# Tuning a nanobody against a Paenibacillus response regulator

The target was a response regulator receiver protein from Paenibacillus, possibly a single domain of it. Its binding site combined a beta strand with neighbouring loops, and the binder was a 121-residue nanobody. All structures and outcomes described here were computed, not measured.

Target sequence: MRIASEQVHNLYDFEVEKDILFFKVNRQGLVSFHGVNYNLKKPMTREQLAKLTQEGTFAAVASNCYVNLQKVISMNEDSVCLGRDATEYKNLPLSKRQLQGLKSRIVATHRISS

Starting nanobody: QWQLVESGGGLVQAGGSLRLSCTASGFAVSSVNMGWYRQTAGNEREWVAFILRDGALLYADSVEGRFTISRDNAKNTVYLQMNSLKPEDTAVYYCAAQRGRLRLDDSADYWGQGTPVTVSS

Predicted structure:
């Protein structure tokens, strides 16, 4: 994801892949990026959204919701904990099916090392 | 000469709404990052919401879903629509302008004089 990251860096003190925990997209293409204590709303084209998702950093957990796989700290029975560490995190409620799908993506990401 | 003039503050019951306005002179609101901070007695000013030059909107989690920032370039005015107000939203609200890159500390280039908002329980 280069175009969105470069645009964010030109105007902001954070990087999408380093700082964003999850993002949601509404029907009009407005993206809500969620950091630890904030959200950033920015319209994105279909091409920009495709670039955000094509490198595997963000995984779809629903048609309109994408989780940063590098930010998963833990999962429990009804949510995923996203953040940098135990002091900077946010819980995202998910259904059992969404959590199982996310768990499968995390296991697949680690296959190379095991 | 850059000047920011806020209006729209006042007393409102919890659950109510207010709309703050900030009219700029000396520059176009679309050419800079425009935003709102708030300050309670004895505390530092904290950022609340920004509308950036490129149109991106930034909200603190404490106000997300309740506050909406917007910009009217023809009137050279930025608005903060505050809905579902809570007593903890009580503060003096400051309009601010930042040239260049967005900064989320209390260092804006230009500040308004502030407009008090009181939310009673």
């Amino acid at each position: 994801m280069r175009i969105a990251s470069e645009q964010v860096h030109n105007l902001y003190d954070f990087e999408v892949e380093k700082d964003i925990l999850f993002f949601k997209v509404n029907r009009q293409g407005l993206v809500s990026f969620h950091g630890v204590n904030y959200n950033l709303k920015k319209p994105m084209t279909r091409e920009q959204l495709a670039k955000l998702t094509q490198e595997g950093t963000f995984a779809a957990v629903a048609s309109n919701c994408y989780v940063n796989l590098q930010k998963v700290i833990s999962m429990n029975e009804d949510s995923v904990c996203l953040g940098r560490d135990a002091t900077e995190y946010k819980n995202l409620p998910l259904s059992k099916r969404q959590l199982q799908g996310l768990k499968s993506r995390i296991v697949a990401t680690h296959r190379i090392s095991s | 000469q850059w000047q920011l003039v806020e209006s729209g503050g006042g007393l409102v019951q919890a659950g109510g709404s207010l709309r703050l306005s900030c009219t700029a002179s000396g520059f176009a609101v679309s050419s800079v990052n425009m935003g709102w901070y708030r300050q309670t007695a004895g505390n530092e000013r904290e950022w609340v919401a920004f509308i950036l030059r490129d149109g991106a909107l930034l909200y603190a989690d404490s106000v997300e879903g309740r506050f909406t920032i917007s910009r009217d370039n023809a009137k050279n005015t930025v608005y903060l629509q505050m809905n579902s107000l809570k007593p903890e939203d009580t503060a003096v609200y400051y309009c601010a302008a930042q040239r260049g890159r967005l900064r989320l500390d209390d260092s804006a280039d230009y500040w308004g004089q502030g407009t008090p908002v009181t939310v009673s329980s």

Residues are numbered sequentially along each chain, without an antibody numbering scheme. In the starting model, the nanobody's CDR2 loop paired backbone to backbone with the target strand at N39 and K41. Framework residues D61 and E64 formed salt bridges with target K90 and K41, while CDR3 met the target loop from L11 to D13. Each candidate was built from, and compared with, the best design so far, called the reference.

## 1. A56->L

With A56->L, the nanobody was predicted to bind far less avidly. The alanine, in CDR2, had rested against target K42, and with leucine there the complex could not be modelled reliably. A spot that suited a single methyl group may have had no room for a larger side chain. The starting design remained the reference.

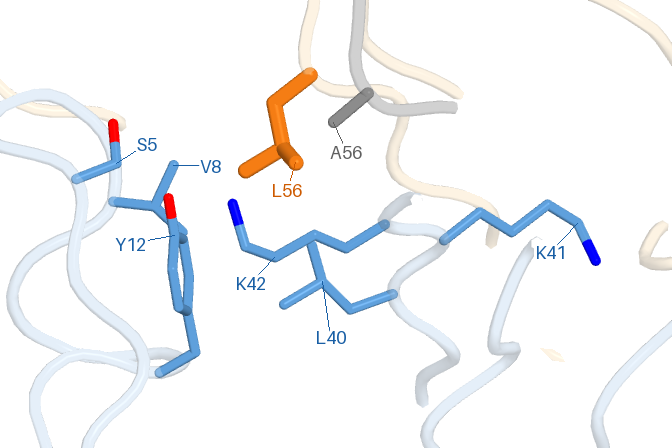
A56->L near target Y12, L40, K41 and K42, with the old side chain in gray, the new one in orange and target residues in blue. Each close-up shows one of several predicted models, with close polar atoms joined by dashes; the text goes by what most predictions agree on, which may be fewer bonds.

## 2. L58->Y/Y59->Q/L102->N

Introducing L58->Y/Y59->Q/L102->N sharply lowered predicted binding. In CDR2, L58 had nestled against target Y38 and L40, and Y59 against K41, while L102 in CDR3 had made a backbone hydrogen bond with target L11. No convincing complex emerged, and the candidate was dropped. Tyrosine may have crowded the hydrophobic patch, though any of the mutations could have been responsible.

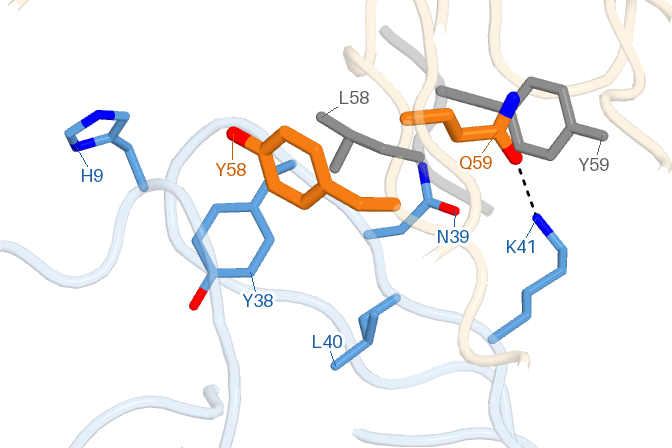
L58->Y/Y59->Q beside target Y38, N39, L40 and K41.

## 3. L57->V/Y59->D/R101->H

Per the model, L57->V/Y59->D/R101->H probably left recognition of the target intact. Binder positions 57 and 59 kept their backbone hydrogen bonds, which need no particular side chain. D59 gained a salt bridge to target K41, while binder E64 lost its own and hydrogen-bonded to target N39. In CDR3, the shorter, mostly neutral histidine gave up arginine's salt bridge with target D13. Gains and losses may have cancelled, and the reference stayed.

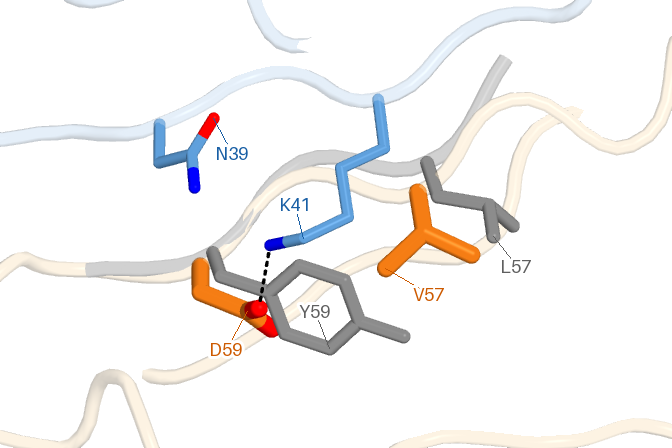
L57->V/Y59->D alongside target N39 and K41.

## 4. A56->Q/L57->M/L102->N

Under A56->Q/L57->M/L102->N, computed binding was far worse. The original residues had contacted target K42, K41 and L11, respectively, but the variant had no dependable placement and was discarded. Enlarging position 56 was a plausible cause, given candidate 1, although the other mutations could have contributed.

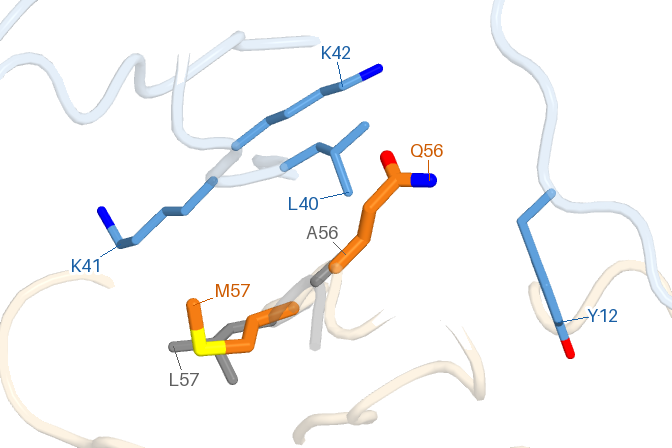
A56->Q/L57->M near target Y12, L40, K41 and K42.

## 5. A56->S/L57->Q/L58->Y

The A56->S/L57->Q/L58->Y variant looked like a much worse binder in the prediction. These consecutive CDR2 residues had lain along the target strand from Y38 to K42, and their more polar replacements yielded no trustworthy complex. Serine is only a little larger than alanine, and L58->Y had also appeared in candidate 2, so position 56 could not simply take the blame. None was kept.

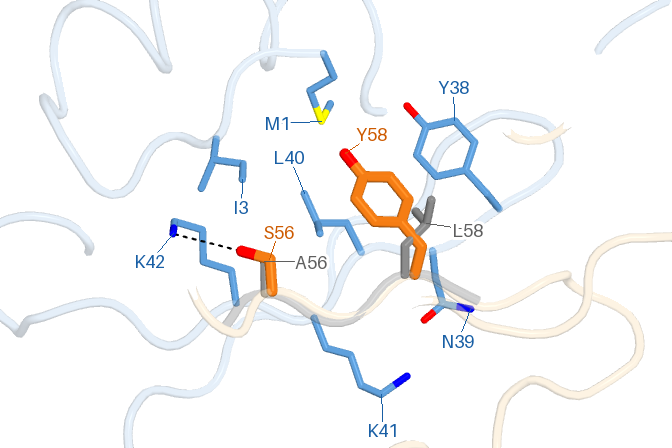
A56->S/L58->Y along the target strand from Y38 to K42.

## 6. A56->E/Y59->V/R101->M

With A56->E/Y59->V/R101->M, the nanobody was expected to bind far less avidly. Methionine could not reproduce R101's salt bridge with target D13, and valine offered target K41 less surface than tyrosine. Glutamate might have paired with target K42, but it also added bulk at position 56. The model was too uncertain to separate these effects, and the reference held.

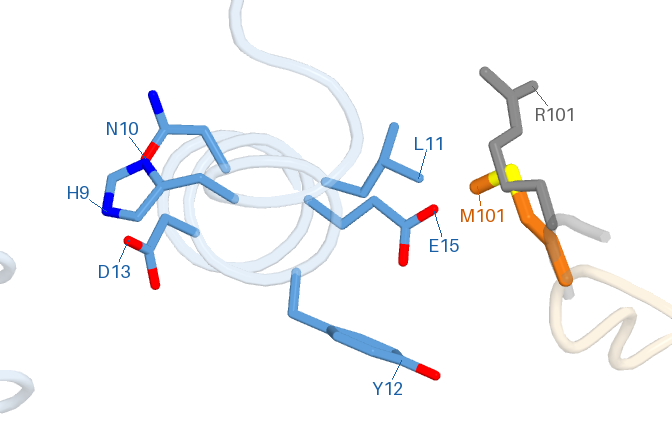
R101->M near target L11, Y12, D13 and E15.

## 7. D54->K

Introducing D54->K lowered predicted binding. This CDR2 aspartate had formed a hydrogen bond with target Y12 and a salt bridge with target K42. Lysine's contacts could not be established, but placing a positive charge near K42 plausibly turned attraction into repulsion. The aspartate stayed.

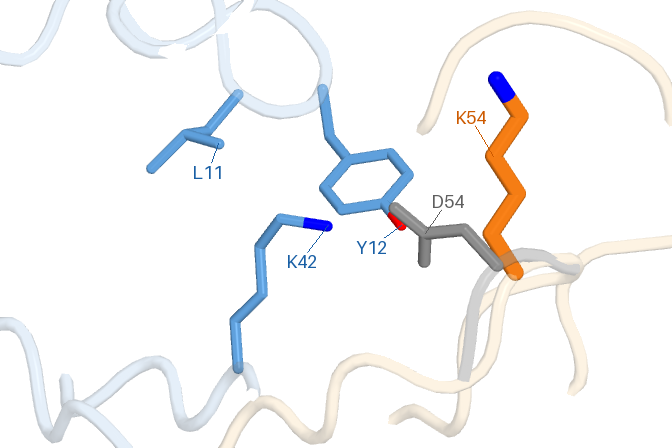
D54->K with target L11, Y12 and K42.

## 8. L102->G/D106->V

Per the model, L102->G/D106->V probably left recognition about the same. The nanobody shifted on the target: G102 lost the backbone bond to target L11 and only grazed Y12 and D13, and binder R101 lost its salt bridge. Position 106, also in CDR3, made no lasting contact either way. The contacts did not explain why these losses cost so little. The reference was unchanged.

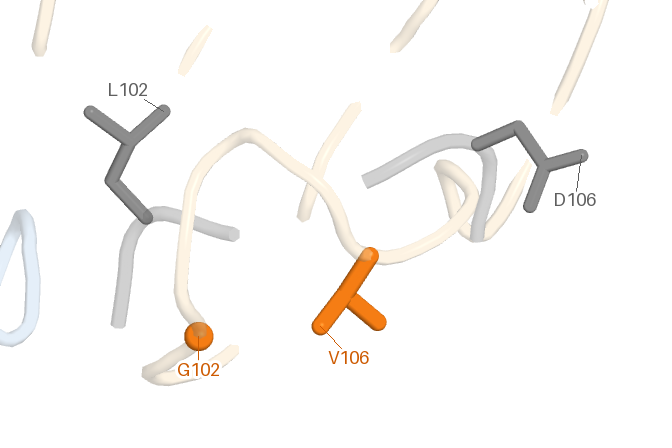
L102->G/D106->V, with the old binder overlaid on the new placement and no target residue close enough to draw.

## 9. L102->I

Under L102->I, predicted binding was better. Isoleucine preserved the backbone hydrogen bond with target L11 and added packing against target Y12, which binder A56 now touched as well. Isoleucine is the same size as leucine but branches closer to the backbone, a shape that may have fitted the tyrosine ring more snugly. This candidate became the reference.

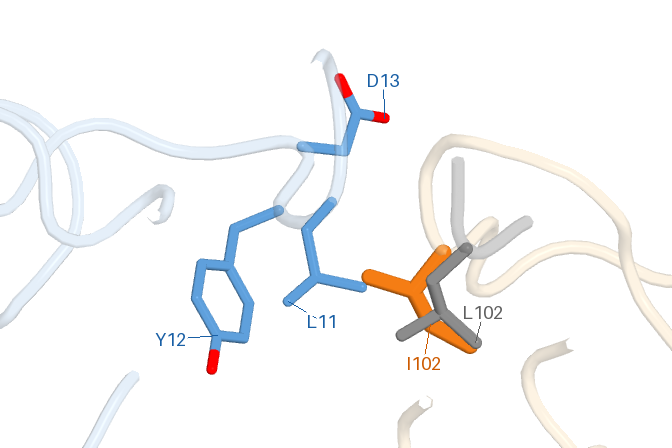
L102->I beside target L11, Y12 and D13.

## 10. R53->Y/L58->H/Y59->T

The R53->Y/L58->H/Y59->T variant was modelled as a far worse binder than the reference. Within CDR2, R53 had only brushed target L11, whereas L58 and Y59 had sat against the target strand. No credible binding arrangement was found, and the candidate was set aside. A polar histidine facing target Y38 and L40 was a reasonable suspect, though it was not tested alone.

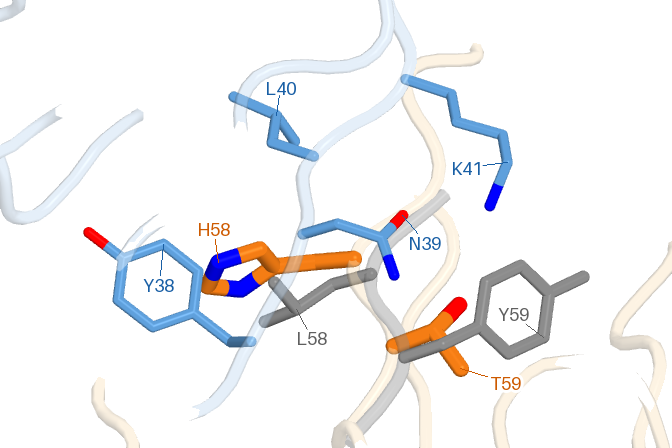
L58->H/Y59->T facing target Y38, N39, L40 and K41.

## 11. L104->P/D105->S

With L104->P/D105->S, the nanobody was predicted to bind more avidly. Neither CDR3 position touched the target consistently, before or after. Elsewhere, binder I102 gained a backbone hydrogen bond to target D13, D54 moved its packing from target L11 to Y12, and R101 let go of target N10 and L11. Proline restricts the backbone and may have helped shape the loop, but removing aspartate's charge could also have mattered. Both mutations were carried forward.

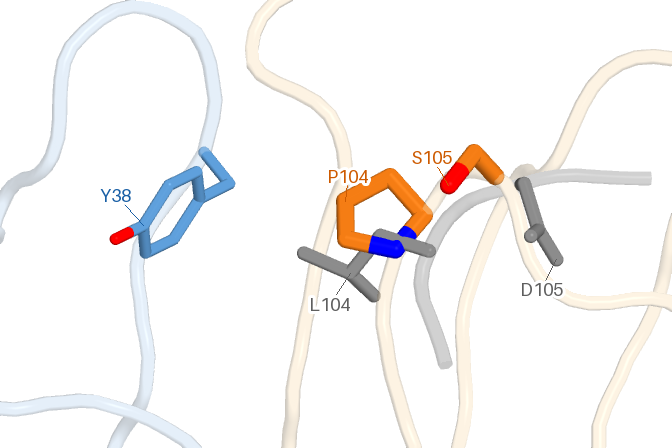
L104->P/D105->S with target Y38.

## 12. D106->V

Introducing D106->V left computed binding essentially as it was. Neither aspartate nor valine engaged the target in a sustained way, which may explain why this CDR3 position tolerated such different chemistry. The mutation was not adopted.

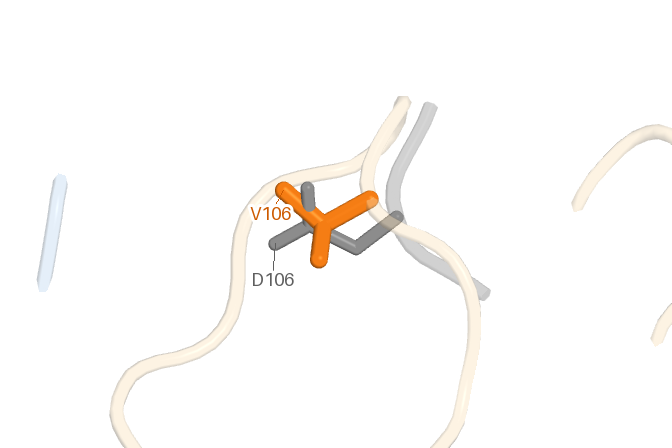
D106->V, with no target residue near enough to show.

## 13. Q98->E

Per the model, Q98->E probably impaired recognition of the target. Neither residue at this CDR3 position made a stable target contact, so the interface offered no direct explanation. Glutamate has nearly the shape of glutamine, suggesting that the added negative charge was unfavourable, perhaps for the loop itself. The reference kept Q98.

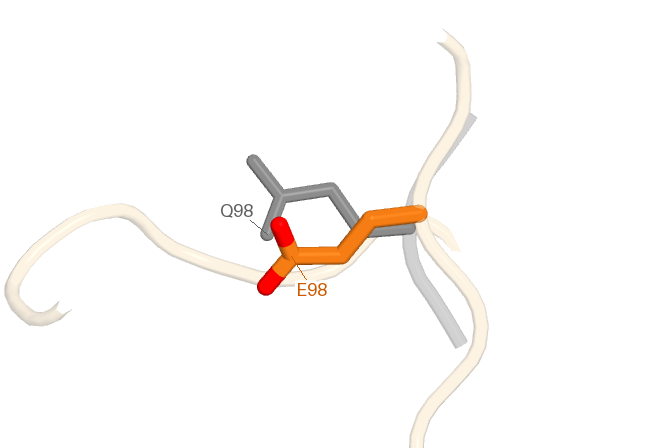
Q98->E, with no target residue within drawing range.

## 14. L58->I

Under L58->I, modelled binding was worse. Isoleucine still met target Y38 and L40, and binder E64 gained a hydrogen bond to target N39, but binder A56 lost its contact with target K42. The swap that had helped at position 102 seemed to disturb the seating of CDR2, implying that shape mattered here as well as hydrophobicity. Leucine was retained.

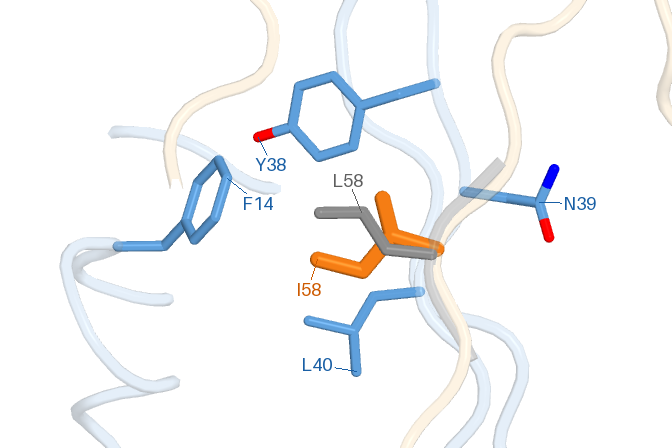
L58->I among target F14, Y38, N39 and L40.

## 15. A56->D/L57->M

The A56->D/L57->M variant looked like a much poorer binder in the model. A56 had been tucked against target Y12 and K42, next to L57's backbone bond with target K41. The new complex was too uncertain to interpret, and the reference stood. As with glutamate earlier, any attraction to K42 may have been outweighed by crowding, although methionine's share was unknown.

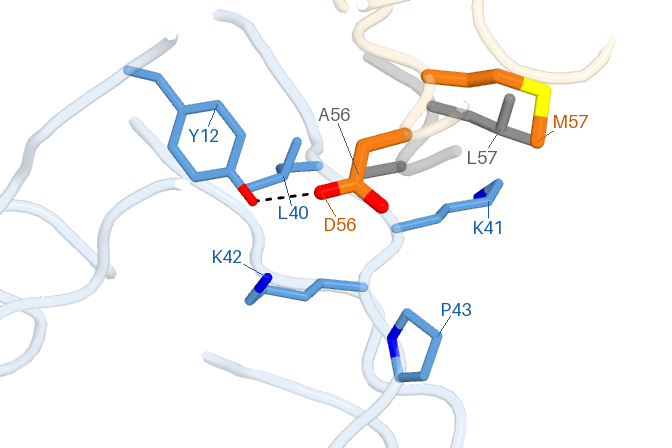
A56->D/L57->M near target Y12 and L40 through P43.

## 16. A28->T/V32->L/Q98->N

With A28->T/V32->L/Q98->N, the nanobody was expected to bind more avidly. Positions 28 and 32 in CDR1 and 98 in CDR3 had no persistent target contacts in either design, yet binder P104 now leaned on target Y38. The mutations may have repositioned CDR3 indirectly, and none could be credited alone. All three entered the reference.

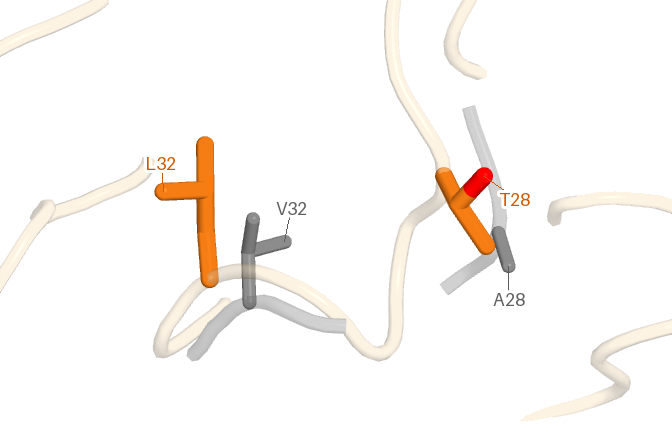
A28->T/V32->L, with no target residue close enough to appear.

## 17. R103->K/P104->I

Introducing R103->K/P104->I lowered predicted binding. In CDR3, R103 had hydrogen-bonded to the backbone of target D13 and formed a salt bridge with target D19. Lysine kept neither interaction, perhaps because it lacks arginine's reach and broad hydrogen-bonding head. I104 still met target Y38 but lost proline's contact with target F14, and binder L58 and I102 lost touch with F14 too. Either mutation could have been responsible, and neither was kept.

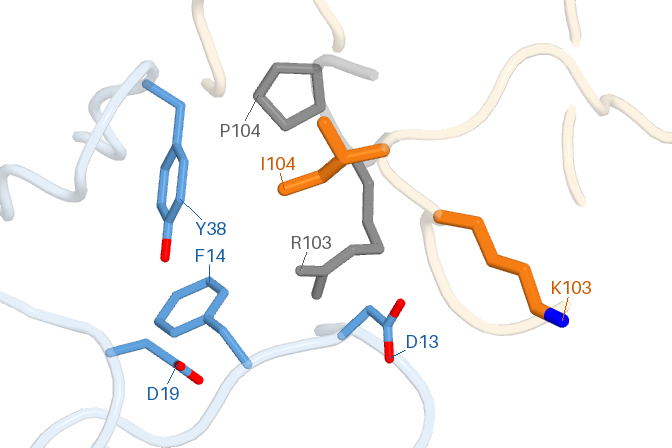
R103->K/P104->I with target D13, F14, D19 and Y38.

## What this target wants from a binder

The best design was candidate 16, which carried A28->T/V32->L/Q98->N/L102->I/L104->P/D105->S. It was predicted to bind far better than the starting nanobody, although confidence in its interface was only moderate.

Final nanobody: QWQLVESGGGLVQAGGSLRLSCTASGFTVSSLNMGWYRQTAGNEREWVAFILRDGALLYADSVEGRFTISRDNAKNTVYLQMNSLKPEDTAVYYCAANRGRIRPSDSADYWGQGTPVTVSS

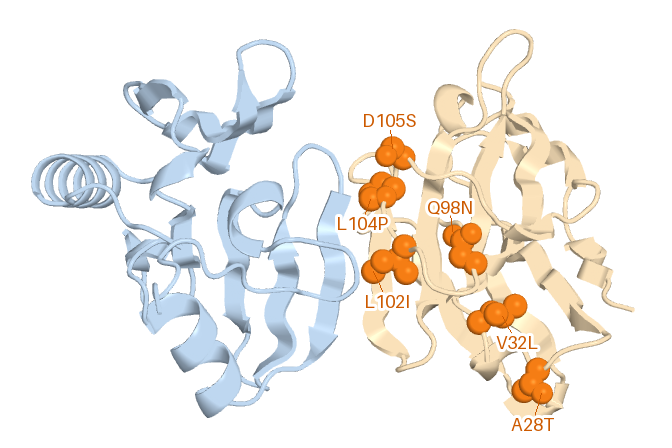
The final complex, with the target in pale blue, the nanobody in pale orange and side chains that differ from the start as orange spheres.

The predictions favour a CDR2 that pairs with the target strand through the backbones of positions 57 and 59, whose side chains have some latitude. Around that pairing, they prefer an acidic D54 for target K42, a tiny A56 against target Y12 and K42, and leucine at 58 on target F14, Y38 and L40. Binder L52, D61 and E64 also contribute contacts, but were never varied.

In CDR3, the favoured combination is a hydrophobic I102 against target Y12 to F14, R103 reaching target D13 and D19, and P104 on target F14 and Y38. Only isoleucine's benefit was isolated. Residues outside the interface also seem to matter, possibly by shaping this loop.

The predictions argue against enlarging position 56, a positive charge at 54 and a negative charge at 98. Even conservative swaps need care, since isoleucine in place of leucine improved computed binding at 102 and weakened it at 58.